The binder covers a largely nonpolar surface of BTB/POZ domain-containing adapter for CUL3-mediated RhoA degradation protein 3, from Panarthropoda. This surface consists of an exposed β-strand and the helices and loops around it.

Target sequence: MSGDQKTLIKGHSSQYVKLNVGGRLYYTTIGTLTKHNDTMLSAMFSGRMEVLTDSEGWILIDRCGKFFGTILNYLRDGSVPLPESHREIAELLAEAKYYCITELAMSCERALVAHQEPKPICRIPLITSQKEEQMLISSSSKPAVILVVQRQNNKYSYTNNSDDNLLKNIELFDKLSLRFNERILFIKDVIGPSEICCWSFYGHGKKVAEVCCTSIVYATDRKHTKVEFPEARIYEETLQVLLYENRNAPDQELLQATSSVRNPSGGGSSSGASGAGSSGMHQYTSDEEEERTGLARLRSNKRNNPT

Starting sequence of the 74-residue minibinder: GELSLTIRILRDEDGNKYAVRFTVNGVSNSITWSEFERILKDPEIRLPLRVGDRTLILASERKLGVPTLVVTEQ

Computed backbone of the complex, before any changes:
């Protein structure tokens, strides 16, 4: 193409560039393209490598563009859902190899091997102790949701509604587990002696919320424990735990915006929500700066115009 | 539609586990607790369990030394 020229591209991480990948047009930032130093894209957009541009300023990449959006999302988020079909995974693998995105290529290779076996509906770790629970939570990069089914010592405090409540909690847990299994570590305690459900929510290895399916009902001169199913609260806490999806500390502005949900009004959260104290001010987060990503950037980038 | 799967451990009045119930879209089937334990202890076991018109394959794997129930549909 006689109108094309080789140039060196370098700029601020917030600067947008125009890419034409096999006829598909993409518009993204230099920061996204250079986020992982070991990639060919980092070389192309950090001034280390000449790239072809056309007369309109489009950077020309002679590759299939079908999965380049997936490549960009991988660079942004550090992970990405793979296509479902064997052929599409193989196509994505070819692109991941071309751009030298080693971890994505390894994920595709593992998926091609696993594609010969049926895809699991669910995976549920079955803990037998608090030590196993803490080991799973601390070793995982994912936030965690734990359902513990516990019976109080007083058997006569329960009504016939306890079995219905247990079923509702199990159904919700299994539904959320199917929906979020790639983003949240779901743990069910199968060993406990149980009829009351308690949900614990962990971000970065620390408990950030707890929802127990009981309430205290005050009659005239007595209090009673009532079994409840606060489904909306459980769902909200499940969504909120996604603020901890990466190893980065959550954005302090975002934590403050959700603090009223995490710390119920009327007295603070000294009960079971002591981990929610981390939702307050974390004065300094510079040691986690390089991994601070995702949710806050996604929210602030809502005004960026897509191409 | 959407797949609904529920897995419930059944206990007697003394709190002893006796079965595990699998419910798929409102239809249930169960295995004994001892058979469930065998699946968790041996990652080579593949147990078919018919639940209505569907067949589940029950297996296990170890994740950081913790047994993990793995359920697939045949």

In the starting design, binder Pro67, Leu69 and Val71 form backbone hydrogen bonds with the target strand running from Ile121 to Ile127. Binder Leu64 and Val66 meet the target helix bearing Leu136, and the binder's first strand reaches target Asp174 and Val190.

All structures and binding changes described here are computed, and none has been checked by experiment. Each variant is made from, and compared with, the best design so far, called the incumbent.

## Variant 1: F36M/V66E

F36M/V66E gives a large predicted loss and is discarded. In the incumbent, Phe36 of the binder's helix rests against target Leu126, while Val66, in the pairing strand, contacts target Ile127, Glu132 and Leu136. The variant cannot be placed reliably on the target. A glutamate would probably be unfavorable between hydrophobic side chains and another acid, although removal of the aromatic ring may also contribute.

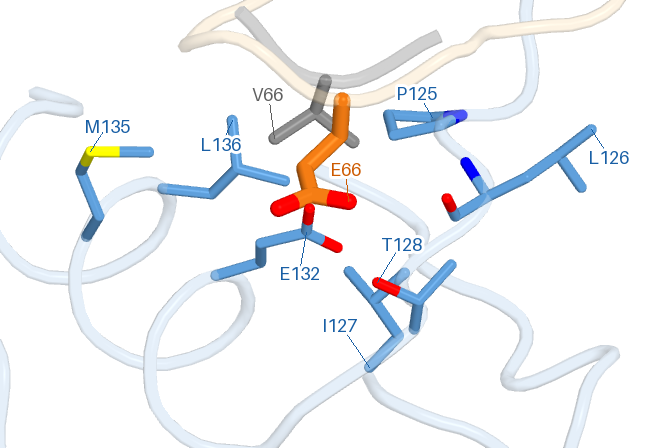
V66E is shown with the variant laid onto the incumbent's pose, the old side chain gray, the new one orange, and target residues, including Ile127, Glu132 and Leu136, blue. Dashes in these pictures mark polar contacts in a single prediction; a bond that most other predictions lack is treated as absent in the text.

## Variant 2: E13A/L69A

Predicted affinity is lower with E13A/L69A, so the starting design stays. Binder Glu13 lies in a loop without persistent target contact, whereas Leu69 pairs with the backbone of target Ile124. The variant has no well-defined binding mode. Alanine can make the same backbone bond, which suggests a cost in side-chain packing or strand stability, but neither mutation is tested alone.

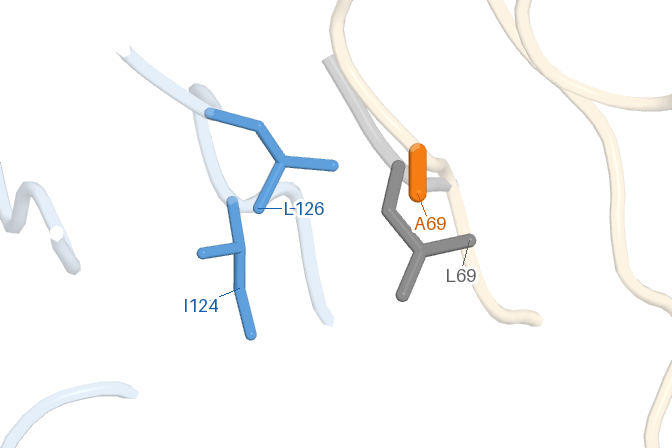
L69A is shown beside target Ile124 and Leu126, with the variant laid onto the incumbent's pose.

## Variant 3: K63M

K63M produces a large predicted gain and becomes the incumbent. Binder Lys63, in the strand preceding the pairing strand, only grazes target Leu136 and Leu185. Methionine settles against both and also reaches target Arg123 and Pro125. The likely benefit is that a flexible, uncharged chain fills a hydrophobic site where lysine would bring a positive charge close to an arginine. Elsewhere, binder Leu5 and Val71 gain packing with target Ile121, while Val70 loses contact with target Arg123.

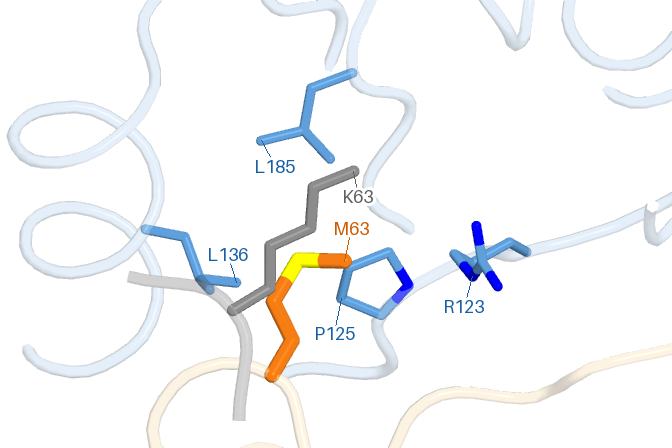
K63M is shown among target Arg123, Pro125, Leu136 and Leu185.

## Variant 4: L5V/R11V

L5V/R11V is expected to hurt binding greatly and is rejected. Both positions lie in the binder's first strand. Val5 still meets target Ile121, and position 11 exchanges marginal contact with target Val190 and Gly192 for contact with Pro193. Binder Val71 loses its packing with target Ile121. The shorter side chains may cover the surface less well, but these modest changes do not fully explain the size of the loss.

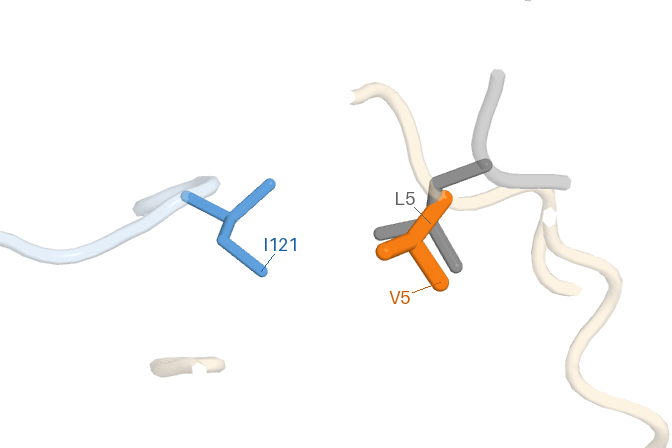
L5V is shown next to target Ile121, with the old binder laid onto the new pose.

## Variant 5: I9F/K41D

With I9F/K41D, predicted affinity is higher, and both mutations are carried forward. Phe9, in the binder's first strand, lies against target Val190 as isoleucine does. Position 41, in the binder's helix, makes no lasting target contact as either lysine or aspartate. The larger ring may bury more nonpolar surface, although an indirect effect of the charge reversal cannot be excluded.

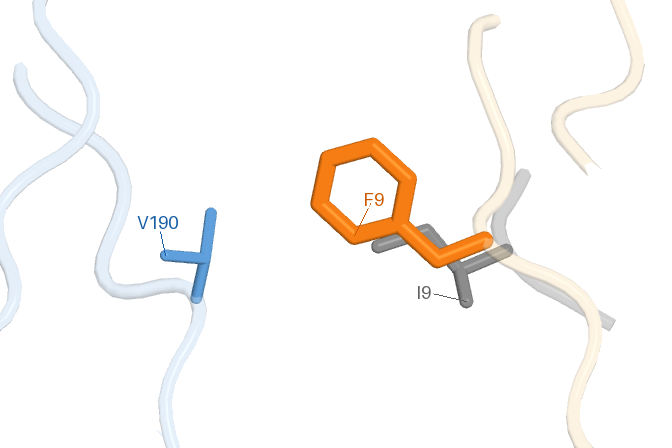
I9F is shown with target Val190.

## Variant 6: L64W/V70P

A large predicted loss follows from L64W/V70P, and the incumbent stands. Before mutation, binder loop residue Leu64 contacts target Met135 and Leu136, and Val70 contacts target Pro120. Afterward, the binder's position is uncertain. Proline lacks an amide hydrogen and restricts the backbone, so it plausibly distorts the pairing strand between Leu69 and Val71. The bulk of tryptophan could add to the cost.

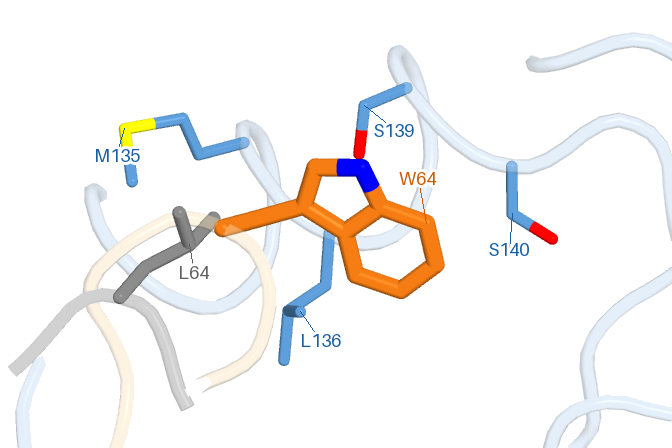
L64W is shown near target Met135, Leu136, Ser139 and Ser140.

## Variant 7: L64Y

L64Y leaves predicted affinity about the same and is not adopted. Tyrosine gives up leucine's contacts with target Met135 and Leu136, instead lying against Ser139 and hydrogen bonding to its backbone. Packing with target Ile121 passes from binder Val71 to Glu73. The new polar interaction appears only to offset the hydrophobic contact it replaces.

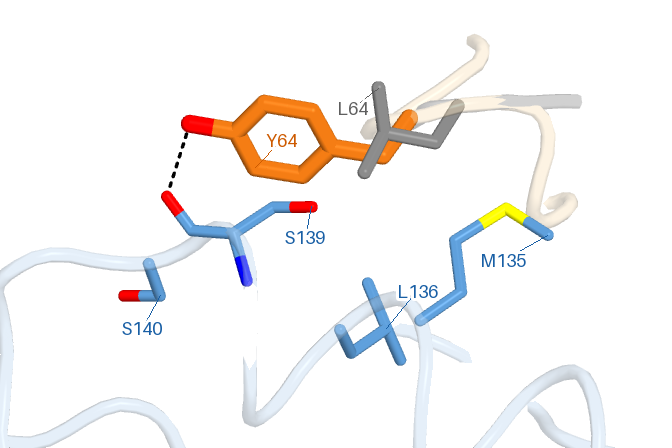
L64Y is shown alongside target Met135, Leu136, Ser139 and Ser140.

## Variant 8: E61D/L64M

E61D/L64M is predicted to be neutral, so the incumbent is retained. Binder Asp61, though shorter than glutamate, keeps the salt bridge to target Arg123. It no longer packs against that arginine, but binder Val70 now does. Met64 holds target Leu136 and trades Met135 for Ser139. Both mutations conserve the chemistry of their positions, which may explain the tolerance.

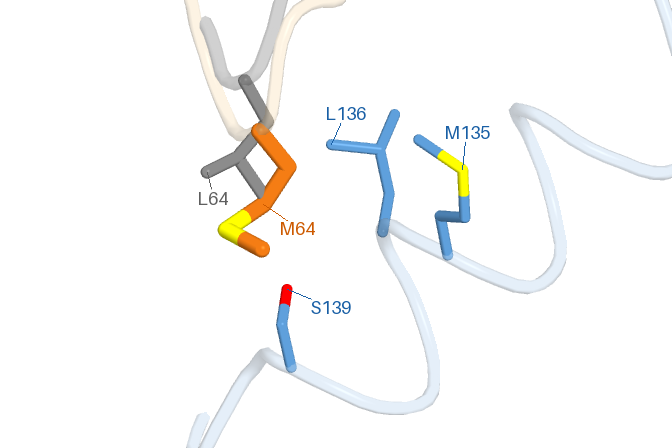
L64M is shown with target Met135, Leu136 and Ser139.

## Variant 9: V66W/L69M

Predicted affinity is much lower for V66W/L69M, which is dropped. Binder Trp66 retains target Glu132 and Leu136 but loses Ile127. Met69 preserves the backbone bond to target Ile124 and adds packing there. The binder shifts, gaining contacts through Ile7 and Leu64 but separating Phe36 from target Leu126, Leu64 from target Met135, and Arg11 from the backbone of target Gly192. Tryptophan is probably too large for the valine site, although its effect is not isolated.

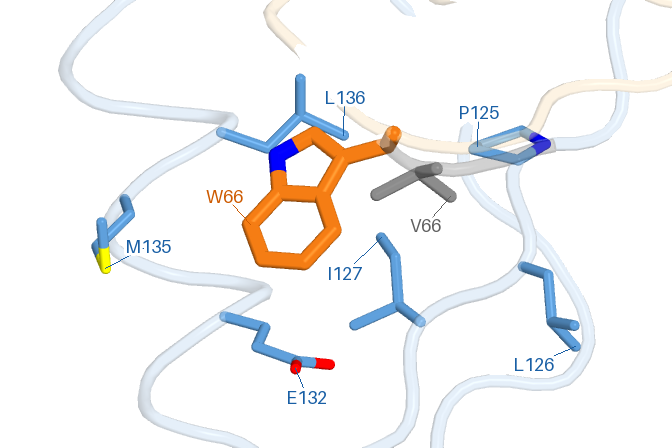
V66W is shown with nearby target residues, including Ile127, Glu132 and Leu136.

## Variant 10: T68V/E73L

T68V/E73L is expected to help, and this variant becomes the incumbent. In the pairing strand, Val68 keeps threonine's contacts with target Arg123, Ile124 and Pro125, replacing a hydroxyl with a methyl at nearly constant size. Binder Glu73 only brushes target Pro118, whereas Leu73 rests on Ile121. Either mutation could improve hydrophobic burial. The predicted gain comes despite lost contacts from binder Leu3, Arg11 and Thr72 to target Ile121, Gly192 and Pro120, respectively.

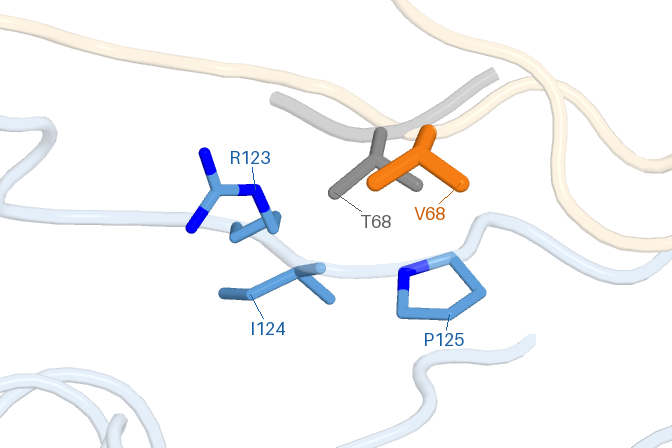
T68V is shown against target Arg123, Ile124 and Pro125.

## Variant 11: L47F

No appreciable change is predicted for L47F, and it is not kept. Position 47 lies in a binder strand where neither leucine nor phenylalanine consistently reaches the target, so the added nonpolar area presumably has no partner across the interface.

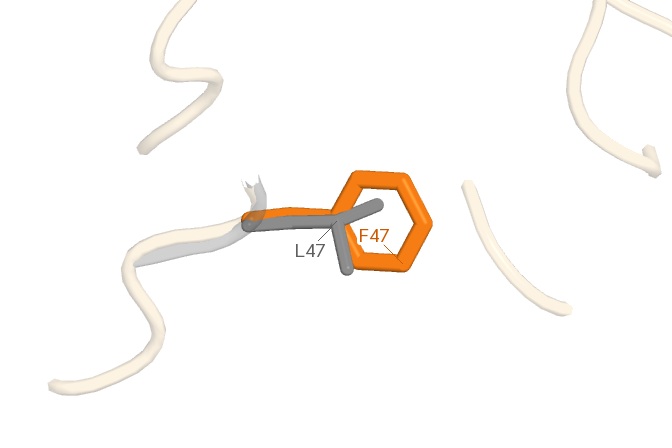
L47F is shown with no target residue close enough to be drawn.

## Variant 12: S4E

S4E is expected neither to help nor to hurt, and serine stays. Both side chains at this binder loop position make only glancing contact with target Leu178. The new carboxylate probably remains in solvent, where it costs and contributes little.

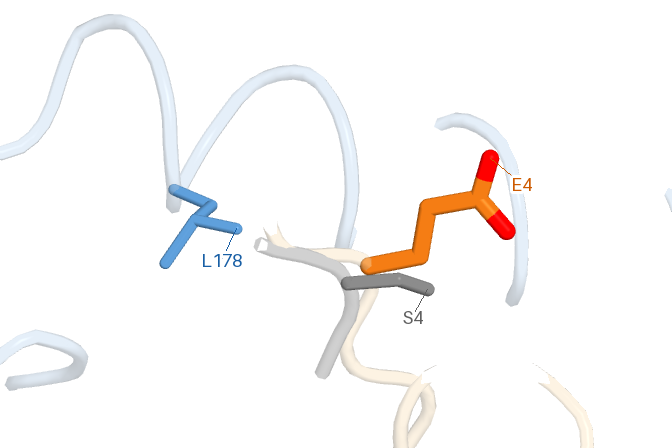
S4E is shown near target Leu178.

## Variant 13: E2K/V70A

E2K/V70A brings a predicted loss and is set aside. Binder loop position 2 has no stable target contact with either charge. Ala70 still touches target Pro120, but it offers less surface than valine and favors a strand less. That is a plausible cause, though the contacts alone do not separate it from a longer-range effect of the charge reversal.

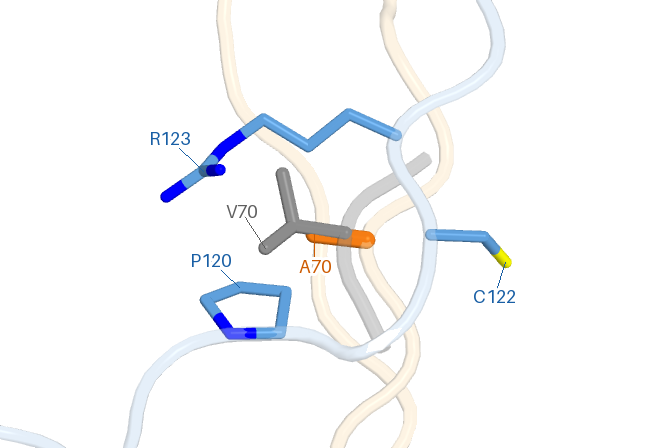
V70A is shown with target Pro120, Cys122 and Arg123.

## Variant 14: L64M

On its own, L64M leaves predicted affinity essentially unchanged, and the incumbent keeps leucine. Methionine again retains target Leu136 and exchanges Met135 for Ser139, while binder Arg11 regains a hydrogen bond to the backbone of target Gly192. This loop position seems able to meet the target helix in several comparable ways.

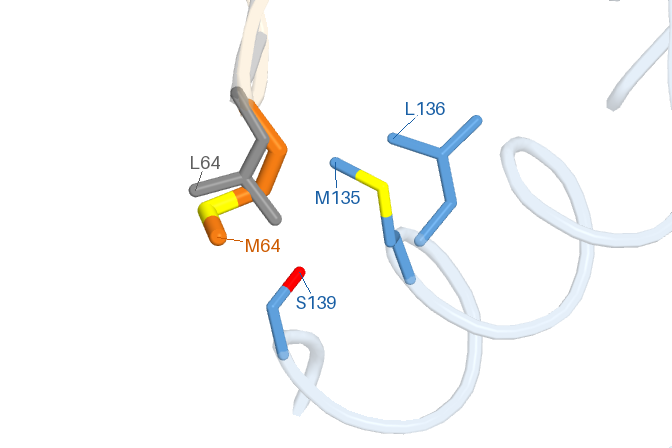
L64M is shown beside target Met135, Leu136 and Ser139.

## Variant 15: L64I/T72Y

L64I/T72Y yields neither a predicted gain nor a loss and is not carried forward. Binder Ile64 contacts target Met135 and Ser139 but releases Leu136. In the pairing strand, Tyr72 extends threonine's contact with target Pro118 to Lys119 and Pro120. Meanwhile, binder Leu3 and Val66 lose target Leu178 and Ile127, respectively. The wider coverage of the target loop may be offset by these losses, or may simply be worth little.

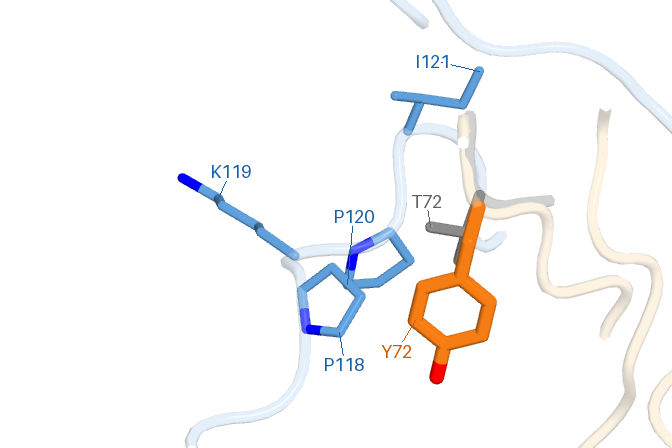
T72Y is shown with target Pro118, Lys119, Pro120 and Ile121, with the old binder laid onto the new pose.

## Variant 16: V68Y

For V68Y, predicted affinity is far lower, and valine is retained. Tyrosine contacts the same target residues, Arg123, Ile124 and Pro125, but the binder moves. Its Met63 loses target Pro125 and Leu136, and Arg8 loses target Leu167, while Val70 picks up target Arg123. The ring apparently does not fit this closely packed site without displacing the methionine.

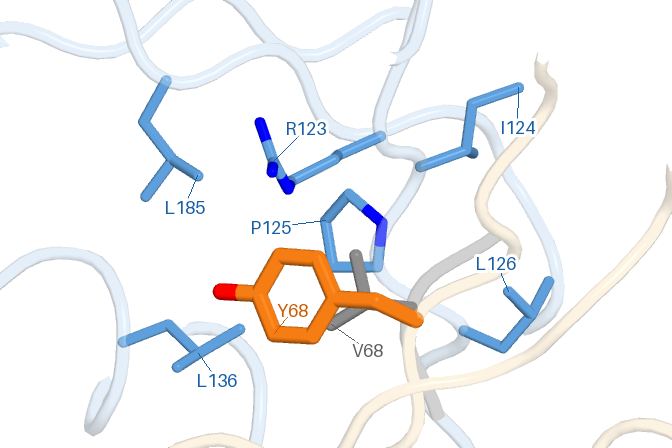
V68Y is shown among target residues including Arg123, Pro125, Leu136 and Leu185.

## Variant 17: P67L

P67L is expected to hurt substantially and is rejected. Binder Leu67 keeps the backbone hydrogen bond to target Leu126, yet the binder again changes position. Met63 loses target Leu185, and Val70 gains target Arg123. Proline may hold the start of the pairing strand in a shape that seats the neighboring side chains, a role that the more flexible leucine would not fill.

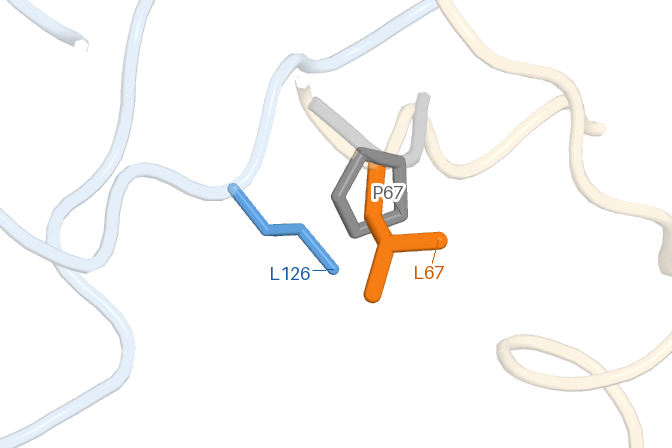
P67L is shown next to target Leu126.

## Final design and target preferences

The best design carries I9F/K41D/K63M/T68V/E73L. It shows a large predicted gain over the start, and its interface is modelled with confidence.

Final sequence: GELSLTIRFLRDEDGNKYAVRFTVNGVSNSITWSEFERILDDPEIRLPLRVGDRTLILASERMLGVPVLVVTLQ

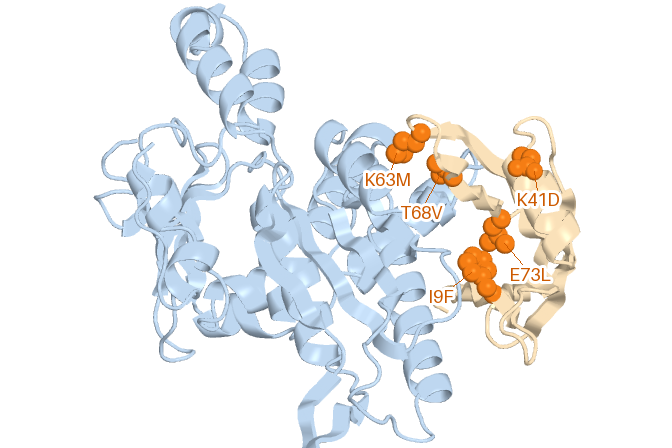
The final complex is shown with the target pale blue, the binder pale orange, and side chains that differ from the start as orange spheres.

The predictions favor a binder strand that pairs with target Ile121 to Leu126 through Pro67, Leu69 and Val71, supported by nonpolar side chains of suitable size. The clearest single preference is for methionine over lysine at binder position 63, against target Pro125, Leu136 and Leu185. Single mutations also support proline at 67 and a compact residue at 68. Evidence for binder Val66, Val70, Phe9 and Leu73 comes from paired mutations and is less certain. Around this core, binder Phe9, Phe36 and Leu40 cover target Leu126, Leu5 and Leu73 cover target Ile121, and an acid at 61 pairs with target Arg123.

Binder position 64 accepts leucine, methionine, isoleucine or tyrosine, and the mutations tried at 4, 47 and 72 offer no predicted advantage. The predictions argue against a bulky ring at 68 and, more tentatively, against negative charge or bulk at 66, proline or alanine at 70, and shortening Leu5 and Arg11 together. Overall, they favor preserving the shape of the pairing strand and filling the hydrophobic sites beside it without moving the binder.